# Designing a minibinder against a Lysinibacillus RyR domain protein

The target was a RyR domain-containing protein from Lysinibacillus, and the sequence used may represent just one domain of it. The site centred on a helix bearing both acidic and hydrophobic side chains, together with the loops around it. The starting design was a helical minibinder of 75 residues.

Target sequence: MNIELIAKICNNVTYEYCRSQCDFSEIIWDLVPDWQKETVINLVNFTLKNERTPEEMHEYWMAQMLEGGWVYGHIKDADLKTHPCIKQYEELQEYQRTKYKLIKAVVNSLF

Starting binder sequence: QTFVDFIARRPEPGDYERFKAFLVALVRRRRARLRRNGTARAARALRANVEMYLALGARKYGLPRLSYDELVRLA

The predicted pose of the binder on its target:
């Protein structure tokens, strides 16, 4: 099983889902910077290894971002290292929480 | 590096104290960096970043949240 392929599928599914919710801040996999690809690959691996809740997946993703120096900001900005999802899971909008449910469904279906 | 490990694994005895020591060391290092070439924006970002570390740690270990100012006193 190719983890990178699973991560690509997860990224591009969430890309299309976010666009359907008028969030155009995501990038298709082929254009995603290597550090961000690694973040997705690590999240997929984290999800594969154990039964994980969407909240646990969010906390794991946040841990990676926090180690990179990222903080909350209304706008995703790689220069300022701000991201609107760097907040507690229960403070996320429903569509933002749904991204983790989609990733989990892809991982569970393909692995 | 080690923060992701704390979040990803099941808590073990002594992990809270190791986590606290990790945060003290991180604050010490990053504040030293700020003294050399920091800005007001960088200082606010450090505080915000560490405050989220503290929130995640409190949830993970089921313990009262330490404050940023307490960490600074220990560093």
């Amino acid at each position: 099983m190719n983890i990178e392929l699973i991560a690509k599928i997860c990224n591009n599914v969430t890309y299309e889902y976010c666009r359907s919710q008028c969030d155009f801040s995501e990038i298709i996999w082929d254009l995603v910077p290597d550090w961000q690809k690694e973040t997705v690959i690590n999240l997929v691996n984290f999800t594969l290894k154990n039964e994980r809740t969407p909240e646990e997946m969010h906390e794991y993703w946040m841990a990676q971002m926090l180690e990179g120096g990222w903080v909350y900001g209304h706008i995703k900005d790689a220069d300022l290292k701000t991201h609107p999802c760097i907040k507690q899971y229960e403070e996320l909008q429903e569509y933002q929480r749904t991204k983790y449910k989609l990733i989990k469904a892809v991982v569970n279906s393909l692995f | 590096q080690t923060f992701v490990d704390f979040i990803a694994r099941r808590p073990e005895p002594g992990d809270y104290e190791r986590f606290k020591a990790f945060l003290v060391a991180l604050v010490r290092r990053r504040r030293a960096r700020l003294r050399r070439n920091g800005t007001a924006r960088a200082a606010r970002a450090l505080r915000a970043n560490v405050e989220m570390y503290l929130a995640l740690g409190a949830r993970k270990y089921g313990l009262p949240r330490l404050s940023y100012d307490e960490l600074v006193r220990l560093a």

All structures and outcomes described here are computed predictions, with no binding measurements behind them.

In the starting model, Phe3, Val4, Ile7 and Ala8 of the binder's first helix covered a patch formed by target Phe46, Glu59, Tyr60, Ala63, Gln64 and Glu67. On the binder's third helix, Met52, Tyr53 and Leu56 gathered around target Met62 and Leu66. To one side of them, binder Asn49 hydrogen-bonded to the target backbone; to the other, binder Arg59 met a cluster of glutamates. A script chose the mutations, and each variant was built on the running best and compared with it.

## 1. Y53F

Y53F, in the binder's third helix, was predicted to be advantageous. Tyr53 had rested against target Leu66 and hydrogen-bonded to its backbone. Phenylalanine, lacking the hydroxyl, kept only the nonpolar contact. Elsewhere, binder Arg30 gained a hydrogen bond to the backbone of target Glu67, and binder Asn49 met target Gly69, while binder Phe3 lost its packing against Glu67.

The tyrosine's hydrogen bond was evidently dispensable, perhaps because satisfying it held the ring in an awkward position. This variant became the running best.

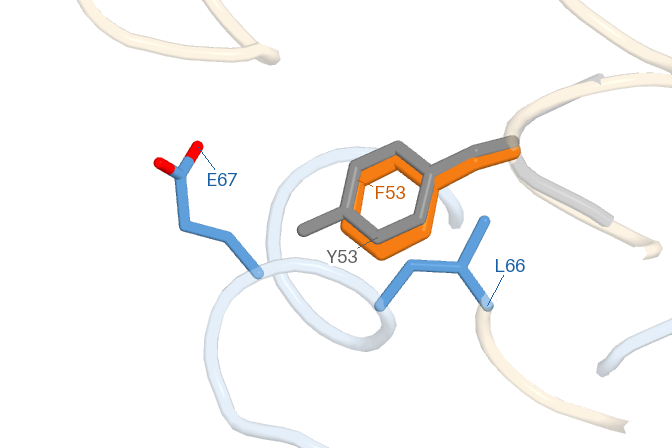
Y53F beside target Leu66 and Glu67, with the old side chain in gray, the new one in orange and target residues in blue. Each close-up shows one of several predicted models, with close polar atoms joined by dashes; the description keeps to bonds found in a majority of the models.

## 2. A8G

In the first helix, A8G was predicted to be damaging. The methyl group of Ala8 had sat against target Phe46 and Tyr60. Glycine lost that packing and showed only a backbone hydrogen bond to target Arg52. Uncovering the aromatic patch probably cost more than the bond returned, and glycine also tends to destabilize helices. Ala8 stayed.

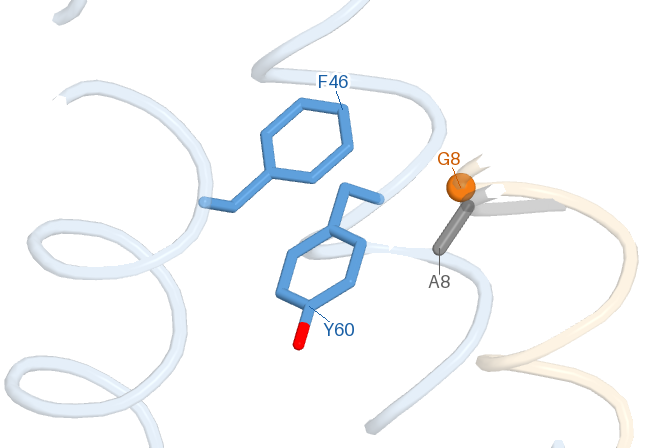
A8G with target Phe46 and Tyr60.

## 3. N49R + R59S

The third-helix pair N49R + R59S was also predicted to be damaging. Asn49 had hydrogen-bonded to the backbone of target Leu66 and Trp70. Arginine kept the Leu66 bond but exchanged Trp70 for Glu67, whose backbone no longer bonded to binder Arg30.

Further along, Arg59 had formed salt bridges with target Glu55, Glu59 and Glu90, whereas the short, neutral serine only grazed Glu59. Either loss could have mattered, and neither mutation was kept.

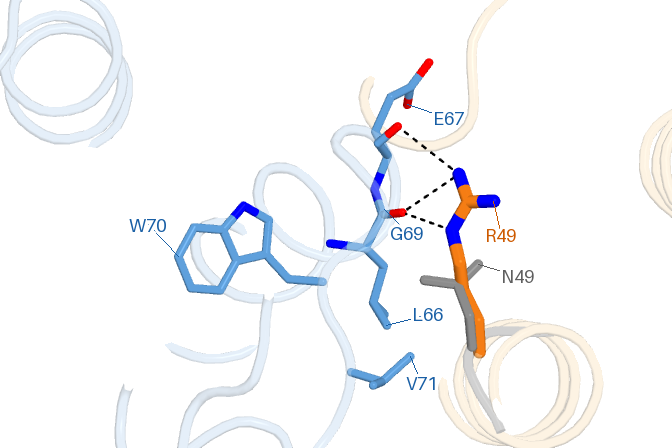
N49R among target Leu66, Glu67, Gly69, Trp70 and Val71.

## 4. F53I + L56I

Together, F53I + L56I were predicted to be advantageous. Ile53 lay against target Leu66, as the phenylalanine had. Leu56 had touched target Glu59 and Met62, and Ile56 retained only Met62. Around them, binder Phe3 reached Leu66 and binder Arg59 gained a hydrogen bond to target Gln88, although binder Met52 lost touch with Met62.

Removing the ring at position 53 may have let the binder settle more comfortably around Leu66, but this variant alone could not apportion the credit. Both isoleucines entered the running best.

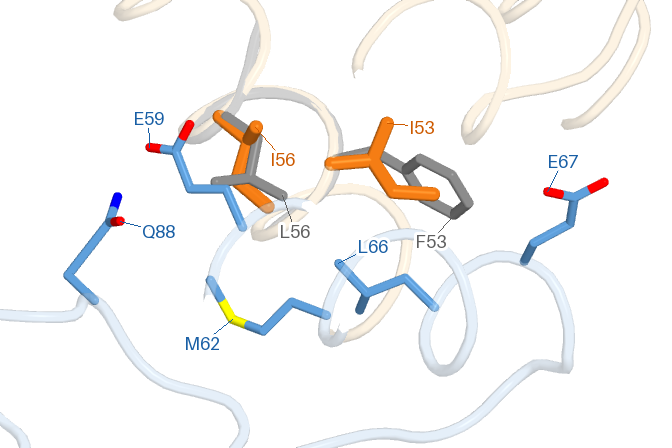
F53I + L56I with target Glu59, Met62, Leu66, Glu67 and Gln88.

## 5. A8G + N49Q

A8G + N49Q was predicted to be severely damaging. Gly8 again gave up target Phe46 and Tyr60. Gln49, a methylene longer than asparagine, still bonded to the backbone of target Leu66 but missed Trp70. The contacts from binder Phe3 to Leu66 and from binder Arg30 to target Glu67 also disappeared.

A8G had already been unfavorable alone, on an earlier background. The larger penalty here hinted that the length of the amide side chain mattered too. The variant was discarded.

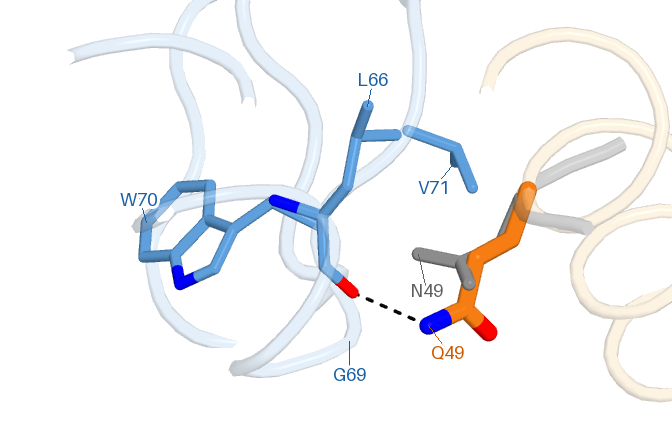
N49Q with target Leu66, Gly69, Trp70 and Val71.

## 6. R41N + N49L

For R41N + N49L, both in the third helix, the predicted effect was again severely damaging. The binder could not be placed on the target with any confidence, so there were no new contacts to interpret.

Arg41 had only brushed target Leu80, while Asn49 had tied the helix to the backbone of target Leu66 and Trp70. Leucine is close to asparagine in size, but its side chain cannot hydrogen-bond. That made N49L the likelier culprit, though it was not tested alone. The running best was unchanged.

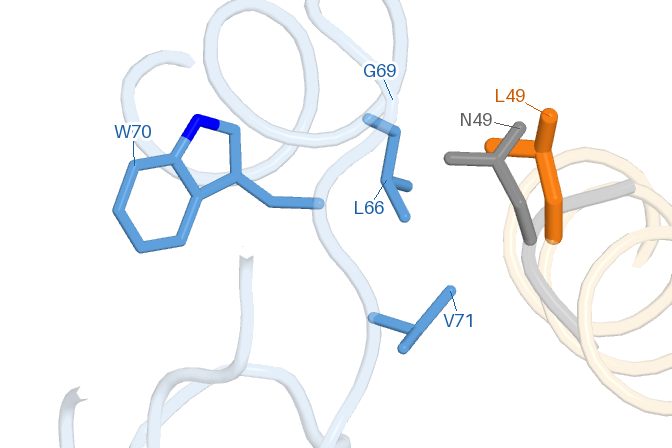
The site of N49L, with target Leu66, Gly69, Trp70 and Val71.

## 7. I7M

I7M, in the first helix, was predicted to be tolerated. Methionine lay against target Glu59 and Ala63, just as isoleucine had. Small gains in packing by binder Val4, Met52 and Ile56 came with the loss of binder Ala8's contact with target Tyr60 and binder Arg59's bond to target Gln88. The position seemed to accept either a branched or a flexible hydrophobic side chain, and Ile7 was retained.

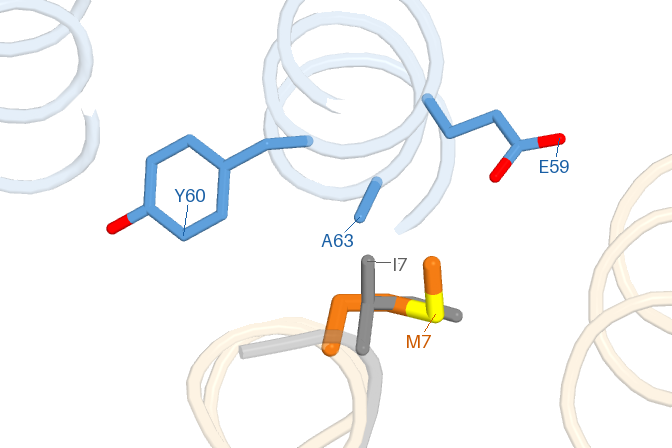
I7M near target Glu59, Tyr60 and Ala63.

## 8. I56L

The reversion I56L was predicted to be tolerated. Leucine kept the contact with target Met62 and recovered the one with target Glu59, while binder Met52 regained Met62. The extra packing brought no clear benefit, so Ile56 stayed.

Because the isomers were roughly interchangeable here, the improvement in variant 4 most likely came from F53I.

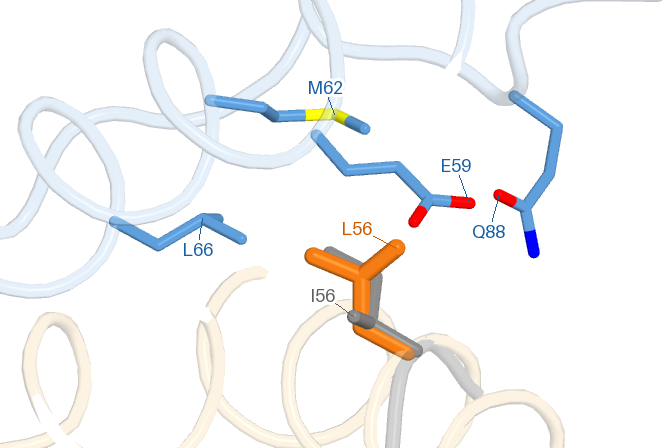
I56L with target Glu59, Met62, Leu66 and Gln88.

## 9. R10H + N49Q

Combining R10H + N49Q was predicted to be strongly damaging. Arg10, in the loop after the binder's first helix, had been close to the like-charged target Arg52. Histidine removed that pairing and made no lasting contact of its own. Gln49 held the backbone of target Leu66 but lost Trp70 and Gly69. The hydrogen bonds from binder Arg30 to target Glu67 and from binder Arg59 to target Gln88 went as well.

Relieving a repulsion would ordinarily help, so suspicion fell mainly on the glutamine. Neither mutation was carried forward.

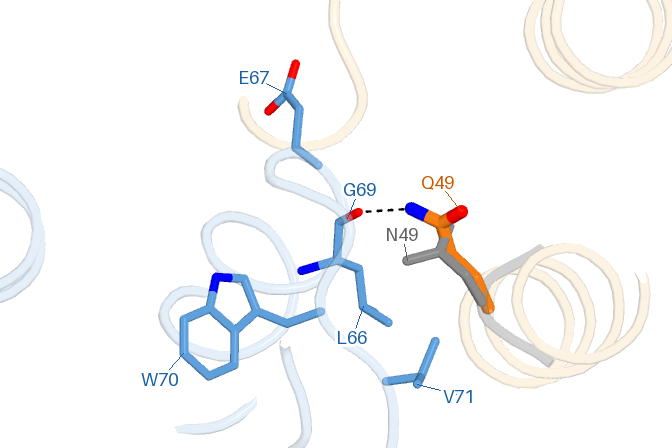
N49Q alongside target Leu66, Glu67, Gly69, Trp70 and Val71.

## 10. R30I + I56Y

R30I + I56Y was predicted to be highly damaging. In the second helix, Ile30 exchanged the arginine's hydrogen bond to the backbone of target Glu67 for a nonpolar contact with Gly69. Tyr56 found no stable partner, where isoleucine had rested on target Met62.

The whole binder shifted. Its Leu26 and Arg33 picked up target Leu66 and Gly69, but its Asn49 lost the bond to Leu66 and its Ala8 left target Tyr60. A tyrosine too bulky for the space beside Met62 could explain this, although R30I may have contributed. The variant was dropped.

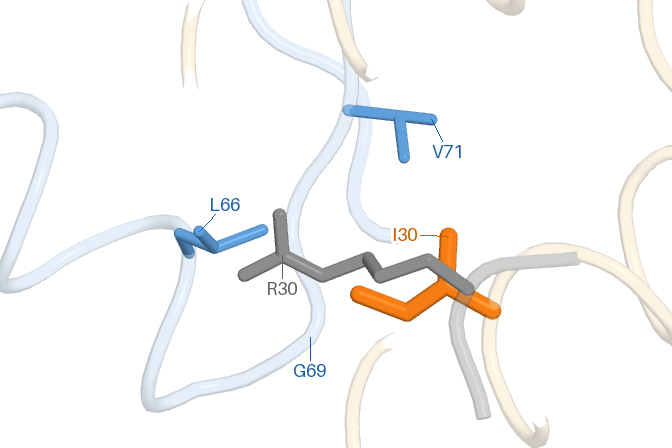
R30I with target Leu66, Gly69 and Val71, the old binder laid onto the new pose.

## 11. A8S + I56D

The prediction for A8S + I56D was severely damaging. The binder adopted a different pose, in which Ser8 had no consistent contact and Asp56 had left target Met62 to lie against and hydrogen-bond with Tyr60.

Both mutations made a nonpolar contact residue polar. In the original pose, the aspartate would also have put a negative charge near target Glu59, a plausible reason for the rearrangement. Both were rejected.

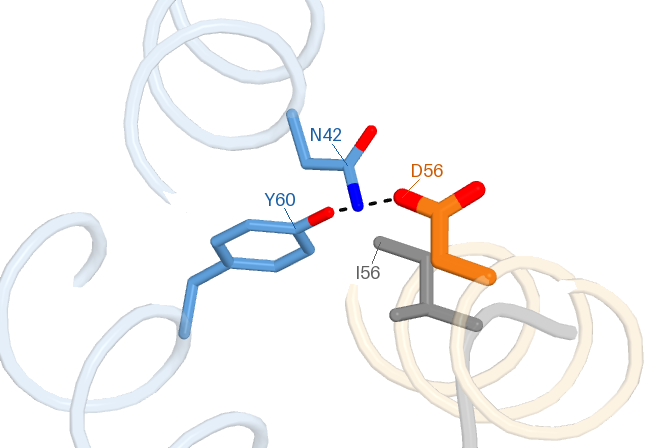
I56D with target Asn42 and Tyr60, the old binder laid onto the new pose.

## 12. E17P + N49Q

With E17P + N49Q, the predicted result was damaging. Position 17, in the second helix, made no sustained contact with the target as either glutamate or proline, though proline could have affected the binder's fold. Gln49 once more kept target Leu66 while losing Trp70 and Gly69. Binder Phe3 and Ile53 came away from Leu66, and binder Arg30 lost its bond to target Glu67.

N49Q had now fared poorly with different partners, always without the Trp70 bond. This suggested that asparagine's shorter reach suited the target backbone, and Asn49 remained.

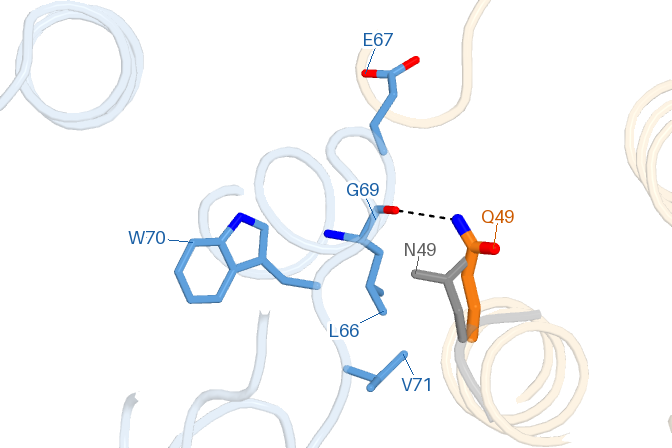
N49Q in the setting of target Leu66, Glu67, Gly69, Trp70 and Val71.

## 13. A55L

On the third helix, A55L was predicted to be tolerated. Alanine had scarcely reached target Gln88, and leucine made fuller contact without changing the rest of the interface. A hydrophobic group probably gains little against a polar loop residue at the edge of the site. Ala55 was kept.

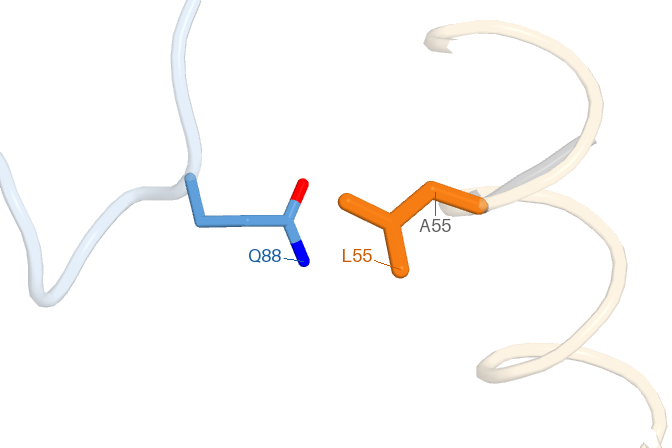
A55L next to target Gln88.

## 14. A45R + I53R

The third-helix mutations A45R + I53R were predicted to be advantageous. Ala45 had been almost out of reach of target Val71. Arg45 lay along that valine and hydrogen-bonded to the backbone of target Gly69, Leu80 and Lys81. Arg53 preserved the packing against target Leu66, bonded to its backbone and formed a salt bridge with Glu67.

Binder Val4, Met52 and Ile56 gained packing, while binder Arg30 lost its bond to Glu67, Asn49 its contact with Gly69, and Arg59 its bond to Gln88. Arginine plausibly suited both positions because its aliphatic stem can cover a hydrophobic residue while its tip reaches carbonyls or a carboxylate. The pair became the running best, with the individual contributions unresolved.

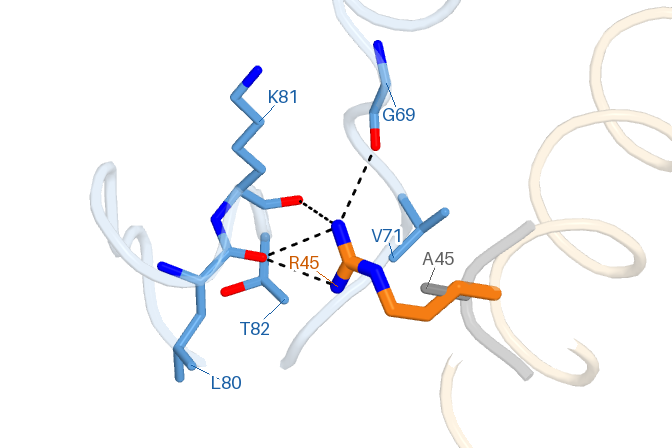
A45R with target Gly69, Val71, Leu80, Lys81 and Thr82.

## 15. R59L

R59L alone was predicted to be damaging. The salt bridges to target Glu55, Glu59 and Glu90 vanished, leaving leucine in only glancing contact with Glu55, Glu59 and Gln88. With no other contacts changing, this was good evidence that the acidic cluster favored a positive charge. It also suggested that R59S had contributed to the decline in variant 3. Arg59 stayed.

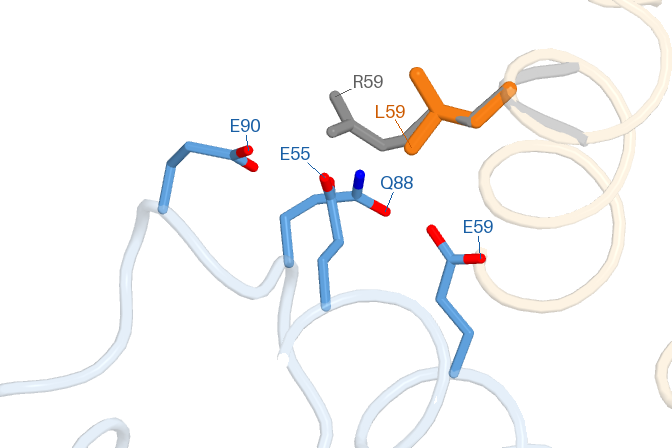
R59L facing target Glu55, Glu59, Gln88 and Glu90.

## 16. A8E + R45Y

A8E + R45Y was predicted to be tolerated. Glu8 preserved the alanine's packing against target Phe46 and Tyr60 and its backbone bond to target Arg52, and added a salt bridge to target Lys49. Tyr45 kept target Val71 and the bond to the Leu80 backbone, but lost those to Gly69 and Lys81. Binder Arg41 also gained a bond to the Leu80 backbone.

Both mutations may have been neutral, or a gain at one may have offset a loss at the other. The running best kept Ala8 and Arg45.

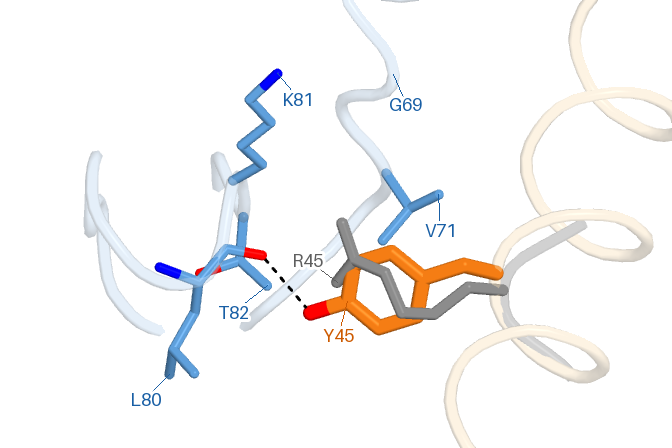
R45Y with target Gly69, Val71, Leu80, Lys81 and Thr82.

## 17. R53Y

Restoring the original residue with R53Y was predicted to be severely damaging. Tyrosine still touched target Leu66 and bonded to its backbone, but the salt bridge to Glu67 was gone. Binder Ala48, Asn49 and Met52 also lost packing against target Val71, Leu66 and Ile86, respectively, despite small gains along the first helix.

Charge was probably only part of the explanation, since uncharged phenylalanine and isoleucine had also done better than tyrosine on earlier backgrounds. The long, rigid phenol may have kept the third helix from seating properly. Arg53 was retained.

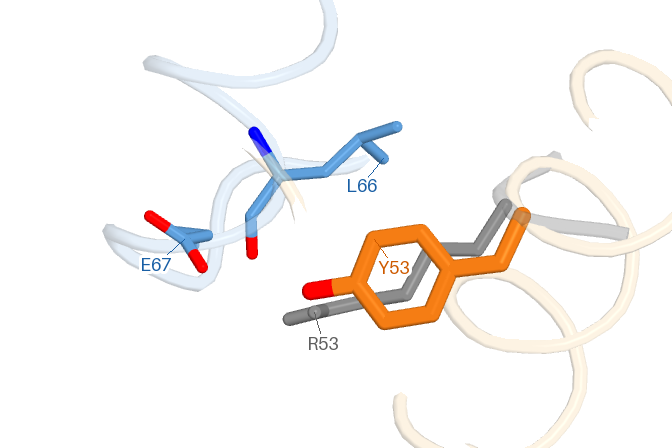
R53Y beside target Leu66 and Glu67.

## The final design

The best design overall was variant 14, which differed from the start by A45R + Y53R + L56I. It was predicted to be a large improvement on the starting binder, and its interface was modelled with confidence.

Final binder sequence: QTFVDFIARRPEPGDYERFKAFLVALVRRRRARLRRNGTARAARRLRANVEMRLAIGARKYGLPRLSYDELVRLA

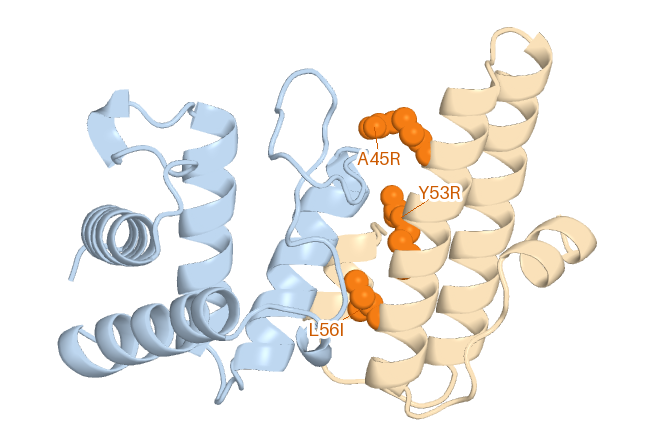
The whole final complex, with the target in pale blue, the binder in pale orange and the side chains that differ from the start as orange spheres.

## What this target wants from a binder

The predictions favored a nonpolar centre flanked by well-placed hydrogen bonds and positive charges. On the binder's first helix, Phe3, Val4 and Ile7 covered the surface around target Ala63, with methionine also acceptable at position 7. Position 8 appeared to need a side chain able to cover target Phe46 and Tyr60, as alanine and glutamate did. On the third helix, Met52 and either isoleucine or leucine at position 56 supplied the packing around target Met62.

Among the polar positions, the predictions favored asparagine at 49, bridging the backbone of target Leu66 and Trp70. Every replacement fared worse, although none was tested alone. Arginine was preferred at 53, for target Leu66 and Glu67, and at 59, for the glutamate cluster. At 45, a long side chain reaching target Val71 and the loop backbone looked useful, though the evidence came only from paired mutations.

The clearest things to avoid were glycine at 8, tyrosine at 53 and loss of the charge at 59. Tyrosine or aspartate at 56 also looked risky, as each appeared in a variant whose predicted pose moved.